Researcher: The target is a DUF7793 domain-containing protein from Flavobacteriaceae: MKAENAYASFEIKEGVLFFIYKEGIDIDLATARKIVSFRLNYQKGKKYPVLCNVNGIRSIDVNARRFLATEGSVLIKAVALVSDTPLSLILSEIFIKGNSPTVPARVCINEKEGMDYLSEFL

The starting binder is an antibody Fv: VH: EVQLVQSGAEVKKPGSSVKVSCKASGYTFTSGTISWVRQAPGQGLEWMGEIYPANGDTYYAQKFQGRVTITADESTSTAYMELSSLRSEDTAVYYCARSKRWLGALEYWGQGTLVTVSS VL: NFMLTQPHSVSESPGKTVTISCTRSSGNIEDLFVQWYQQRPGSAPTTVIYRDDERPSGVPDRFSGSIDSSSNSASLTISGLKTEDEADYYCQSLDLTTVERVFGGGTKLTVL

Co-folded model of the target and the binder:
């Protein structure tokens, strides 16, 4: 079942939560909290590996990054950050390097690489 | 095993163009990026640009913008770098290198192609 | 724009330890990953350290990388030096503003 809000779309396929940020989105802490709250309601208490497409993110501030890497990782088994532009790659690397995510995380250039990584966590 | 095999050495006159090829094997050509890096004699490494063959997107260093064109042909698993309006300071060894993702570590390098620009 | 400054050359005896520095002139070295490449004479570069401190398969554990935020620098440390370590070494980081790869000037390591 697919779900959507102003910030992202969500769909569970093959035991993986596909999470896709909307194009041109700027994420501050308040927005990050809303996004996580919606994701948690969608997951209905069940943990998933997450394939997270970050290409749509234009900016994400320090507090949002810290929140998403720690408290915002609830019910996540592992995350693949799909980053197929130079900007999205840099934002993903800054996120991982600067915030030491509490769950396994990997930057991937495409969905196939992301799914290969996440297969370890099904 | 991953291999990047480049075209042979070239001698060019000032004002002309050169096109260097880089044939990839041992991995899925569209699964990462190809960078071009040059090295003038006795000098260090200089990044020129990078292509994602899966969609053909390119990014160029500002220094080379307008003179460099990087392309890829999926059917032959080959990337190309063309440098126009050649000058004597463009004399260098030109390398292609593969990364798993944009701006990531350059894991595998071609053998290099010497381009000599002289009158 | 920024520069990555490396010493032009370093030398040390077999069996000893050498450290090659890579200092970033502006922006924070710790914000983006640093790679280190080894280039032996007449050969293409190879990766010896990626993501600041990780070694590719096949690179000996006597190669290590580190970041010093207070000096805004990265370092490559080679212990137990061997004559085959004689090479040029380049650090590489990213310019967040121009979205480019930036290499250091390179360091020639001589093993005496």

How does it sit?

Modeller: All the structures and outcomes here are computed predictions, unverified by measurement. Binder residues carry VH or VL and are numbered sequentially along each chain; the rest are the target's.

VH Trp102 lies against Asp84, Thr85, Pro86, Leu89 and Ile109, while VH Tyr59, VH Leu103 and VL Val99 gather around Pro86. Further along the target's helical surface, VL Leu32 and VL Leu96 meet Ile94, and VL Arg51 and VL Asp52 form salt bridges with Glu93 and Lys97 respectively.

Researcher: Is VH Y59M something I'd regret ordering?

Modeller: Probably; predicted binding gets worse, so the start remains the incumbent. The tyrosine rests against Pro86, whereas the methionine variant cannot be placed reliably. A flat ring may suit proline better than a flexible chain does.

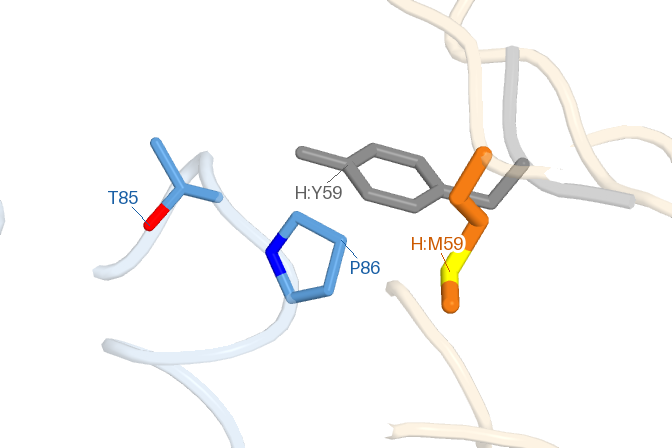
VH Y59M near Thr85 and Pro86, with the old side chain gray, the new one orange and target residues blue. Throughout, dashed lines are the polar contacts of just the one model drawn; a bond that most other predictions lack is treated as absent in the text.

Researcher: I'm thinking about VH L103Y with VL I29W. Worth it?

Modeller: Probably not; binding is predicted to fall sharply. VH Leu103 nestles against Pro86 and Ile90, and VL Ile29 only grazes Lys97. The variant has no dependable pose. Crowding is plausible, but either larger side chain could be responsible.

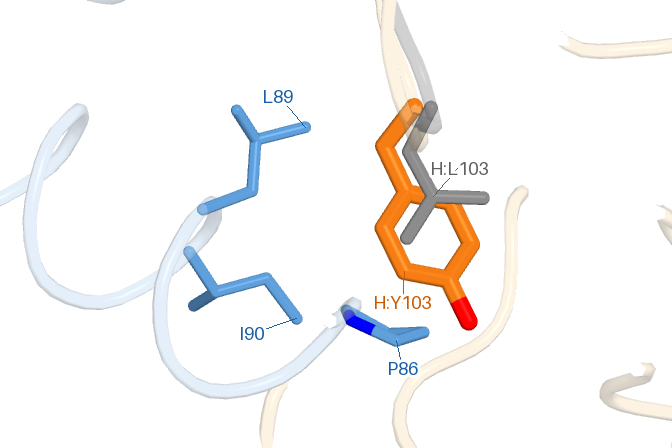
VH L103Y beside target Pro86, Leu89 and Ile90.

Researcher: Would VH Y52K with VL E30G bind any differently from the incumbent?

Modeller: Yes, more strongly in the prediction, and both carry forward. VH position 52 trades tyrosine's contact with Ile109 for a lysine salt bridge to Asp84, and VH Trp102 also leaves Ile109. VL Gly30 keeps the hydrogen bond to Lys97, which needs only its backbone. The new charge pair may explain the gain, though the replacements come together.

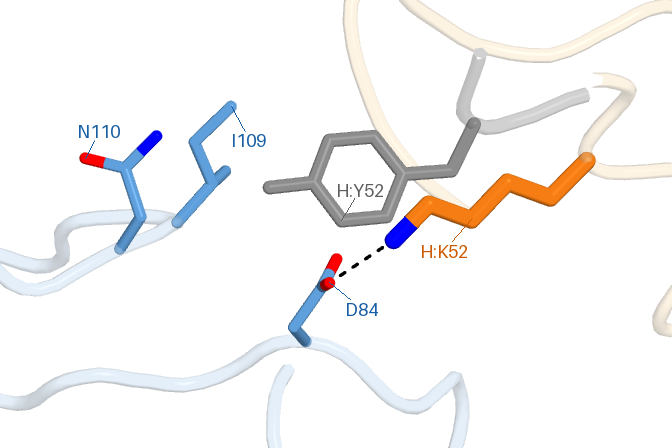
VH Y52K with target Asp84, Ile109 and Asn110.

Researcher: What does VL L96I do to affinity?

Modeller: Nothing meaningful; predicted affinity holds steady, and leucine stays. Both isomers touch Ile90 and Ile94, so the position of the branch seems unimportant here.

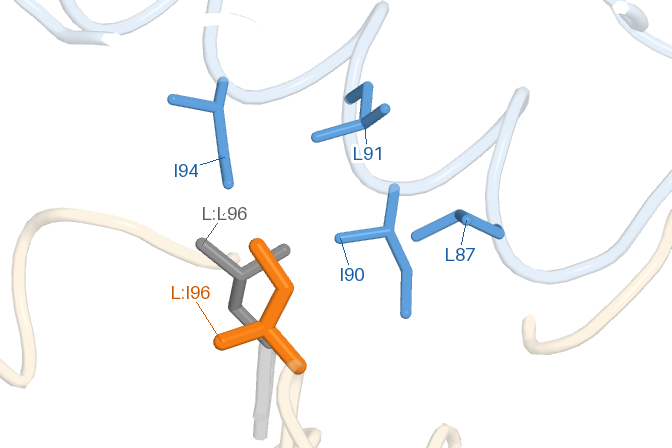
VL L96I among target Leu87, Ile90, Leu91 and Ile94.

Researcher: How does VH L103F with VL L94V stack up against the incumbent?

Modeller: Far behind it on predicted binding. Both leucines contact Ile90, and VH Leu103 also meets Pro86. The variant's placement is uncertain. Enlarging one side chain while shrinking the other may spoil the fit around Ile90.

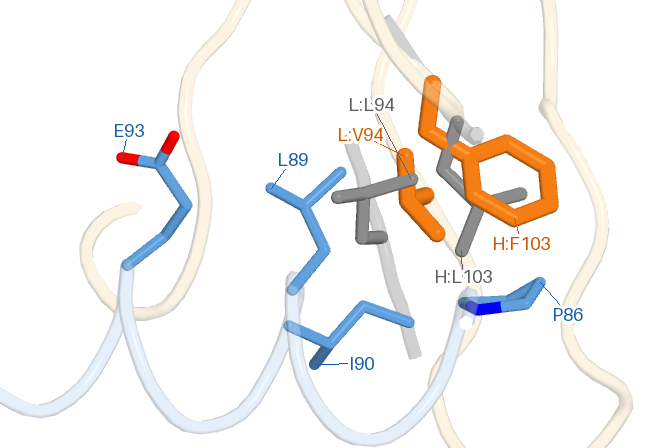
VH L103F and VL L94V with target Pro86, Leu89, Ile90 and Glu93.

Researcher: How would VH Y59F with VL L94F change the interaction?

Modeller: It is predicted to weaken greatly. VH Tyr59, against Pro86, loses its hydroxyl, while VL Leu94, against Ile90, becomes a bulky aromatic. No trustworthy pose emerges to show which matters more.

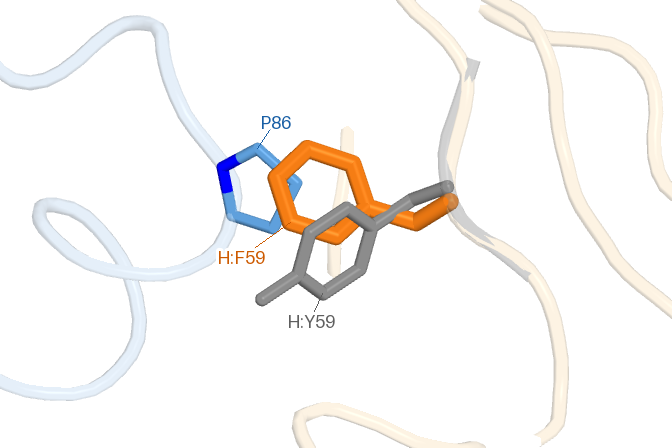
VH Y59F beside target Pro86.

Researcher: Would I regret ordering VH L103V?

Modeller: Not really; predicted binding is about the same, though the incumbent keeps leucine. Valine retains Pro86 but no longer reaches Ile90, and VL Val99 loses Ile90 too. A smaller aliphatic side chain appears sufficient here.

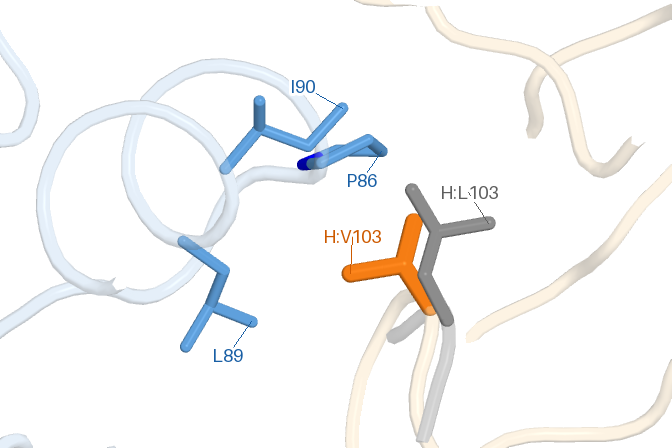
VH L103V near target Pro86, Leu89 and Ile90.

Researcher: Is VL D52S with VL V99I worth trying?

Modeller: Probably not; a large fall in binding is predicted. Serine removes the charge that pairs VL Asp52 with Lys97, and isoleucine adds bulk where VL Val99 meets Pro86, Leu87 and Ile90. Either could hurt, and the new contacts are too uncertain to read.

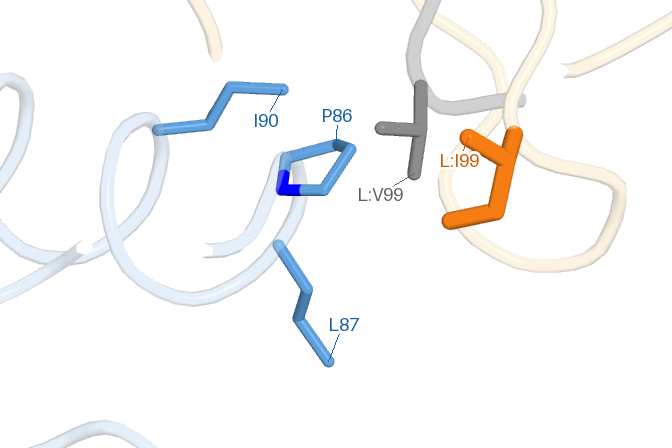
VL V99I with target Pro86, Leu87 and Ile90.

Researcher: Would VL L96E leave the binder holding the target any differently?

Modeller: Yes, it is predicted to bind more strongly, and it becomes the incumbent. Leucine touches Ile90 and Ile94, whereas glutamate keeps only Ile94 and gains no salt bridge. The contacts don't explain this improvement.

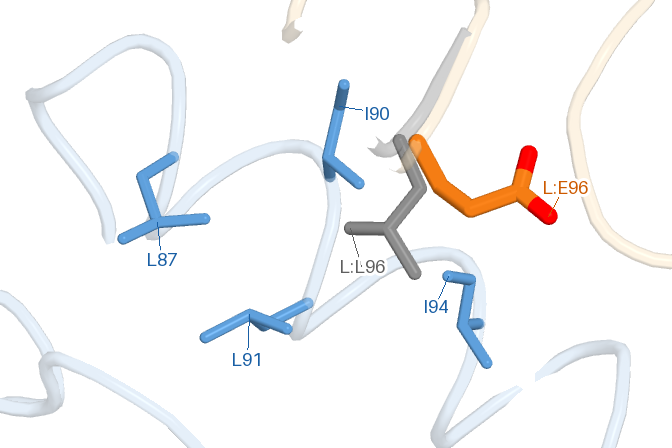
VL L96E among target Leu87, Ile90, Leu91 and Ile94.

Researcher: What does VL F33S do to affinity?

Modeller: It raises predicted affinity and is carried forward. Phenylalanine leans against Glu93 and Lys97; serine instead hydrogen-bonds to Glu93 through both backbone and side chain. VH Arg101 switches its salt bridge from Glu113 to Glu93, while VL Gly30 loses its bond to Lys97. Charged Glu93 seems better served by polar partners than by a ring.

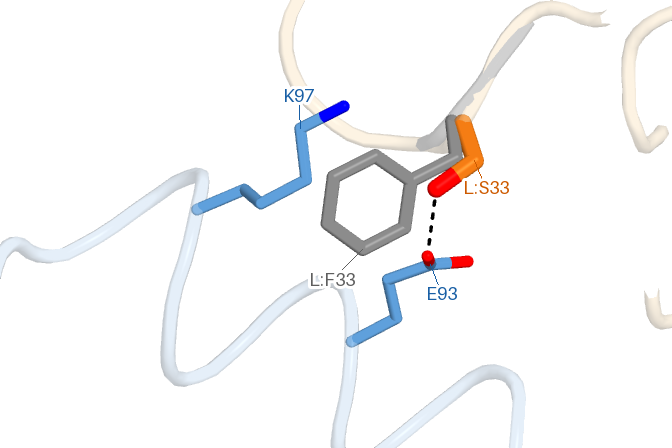
VL F33S beside target Glu93 and Lys97.

Researcher: How does VH L103W with VL S33Y compare with the incumbent?

Modeller: Far behind it in modelled binding. Tryptophan keeps Pro86 and Ile90 and adds a hydrogen bond to the Pro86 backbone. Tyrosine lies against Glu93 and Lys97, retaining only the backbone bond to Glu93. VL Gly30 regains Lys97 and VL Asp31 reaches Ile94, but VH Lys52 loses Asp84, and VH Arg101 loses Leu89 and Glu93. The added contacts apparently cannot make up for the disrupted polar network.

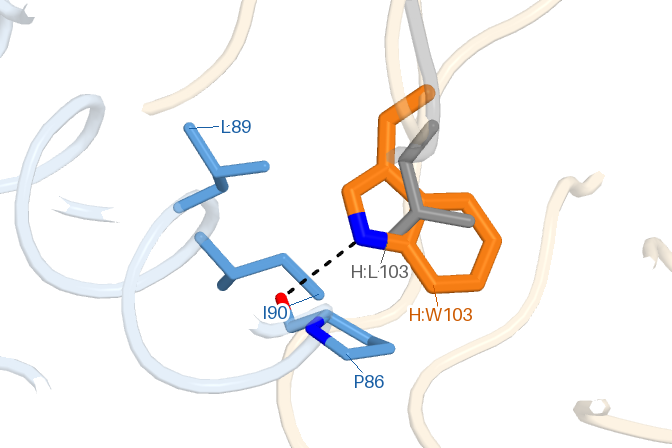
VH L103W near target Pro86, Leu89 and Ile90.

Researcher: How would VH K52N change the interaction?

Modeller: It would be expected to weaken it. Shorter, neutral asparagine gives up the Asp84 salt bridge and finds no lasting partner. VH Arg101 also returns from Glu93 to Glu113, so the cost may extend beyond one charge pair.

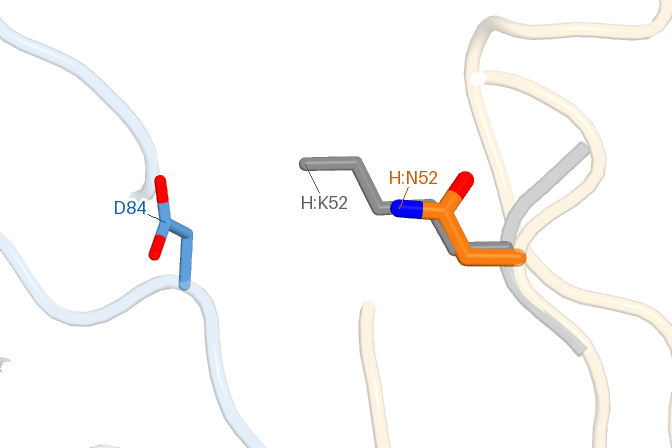
VH K52N beside target Asp84.

Researcher: Is VH R101L with VL L94Y an order I'd regret?

Modeller: Probably; computed binding gets worse. VH Leu101 preserves arginine's contacts with Leu89 and Ile109 but cannot pair with Glu93. VL Tyr94 still meets Ile90, while VL Val99 loses it. The missing charge is a plausible cause, though neither replacement is isolated.

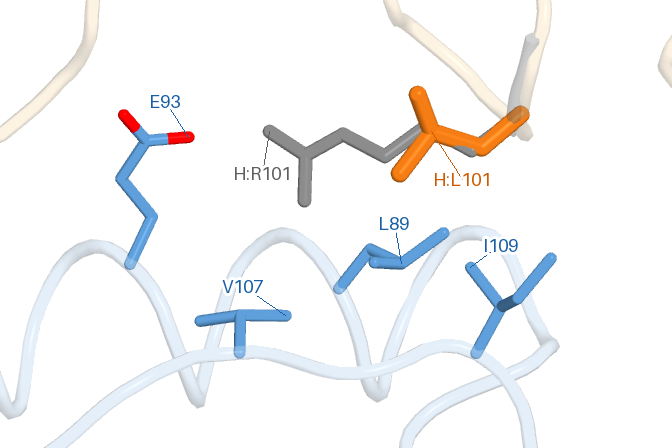
VH R101L with target Leu89, Glu93, Val107 and Ile109.

Researcher: I'm considering VH K52H. Worth it?

Modeller: Probably not; binding is predicted to fall. Histidine makes no persistent target contact, and both the Asp84 salt bridge and VH Arg101's bridge to Glu93 disappear. As with asparagine, this suggests lysine's reach and charge matter.

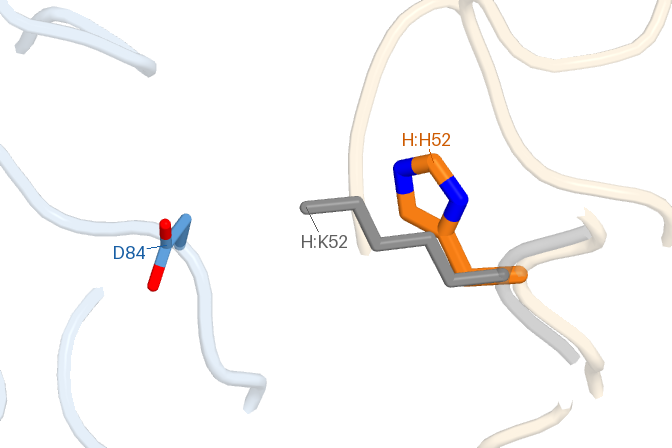
VH K52H beside target Asp84.

Researcher: Would VL L32Q bind any differently from the incumbent?

Modeller: Yes, far more weakly in the prediction. Leucine covers Ile90 and Ile94 while its backbone hydrogen-bonds to Lys97. Glutamine exchanges all that for a hydrogen bond to the Ile90 backbone, probably poor compensation for uncovering a hydrophobic patch.

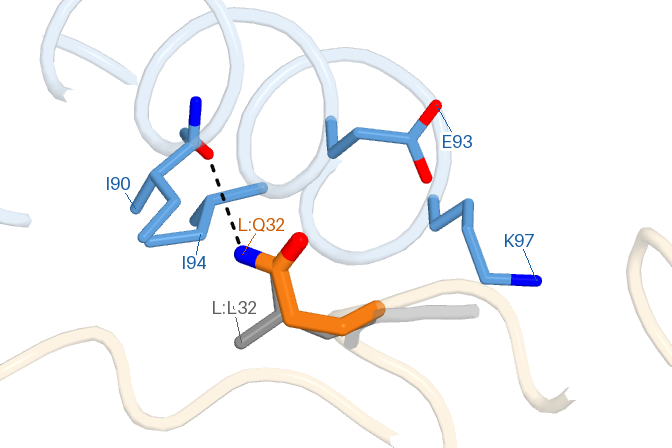
VL L32Q with target Ile90, Glu93, Ile94 and Lys97.

Researcher: Which design ranks best overall?

Modeller: The one carrying VH Y52K, VL E30G, VL F33S and VL L96E. It is predicted to bind far better than the start, with a confidently modelled interface: VH: EVQLVQSGAEVKKPGSSVKVSCKASGYTFTSGTISWVRQAPGQGLEWMGEIKPANGDTYYAQKFQGRVTITADESTSTAYMELSSLRSEDTAVYYCARSKRWLGALEYWGQGTLVTVSS VL: NFMLTQPHSVSESPGKTVTISCTRSSGNIGDLSVQWYQQRPGSAPTTVIYRDDERPSGVPDRFSGSIDSSSNSASLTISGLKTEDEADYYCQSLDETTVERVFGGGTKLTVL

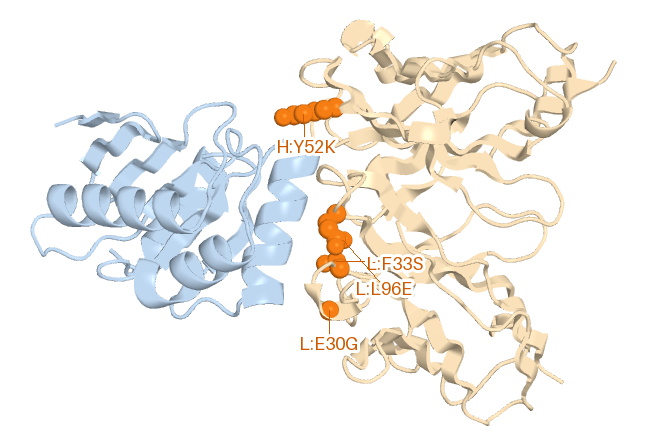
The whole final complex, with the target pale blue, the binder pale orange and side chains that differ from the start as orange spheres.

Researcher: What does this target want from a binder?

Modeller: The predictions favor close hydrophobic cover of its helical face. VH Tyr59 and VH Trp102 supply rings at Pro86, while VL Leu32, VL Leu94, VL Val99 and leucine or valine at VH 103 supply aliphatic contacts across Pro86, Ile90 and Ile94.

Around that patch, they favor polar partners for the target's charges: VH Lys52 for Asp84, VH Arg101 and a small VL Ser33 for Glu93, and probably VL Asp52 for Lys97. Glutamate is preferred at VL 96, for unclear reasons.

They argue against glutamine at VL 32, methionine at VH 59, and shorter, largely neutral side chains at VH 52. Aromatics at VH 103 and replacements at VL 94 also look risky, although each appears only alongside another change.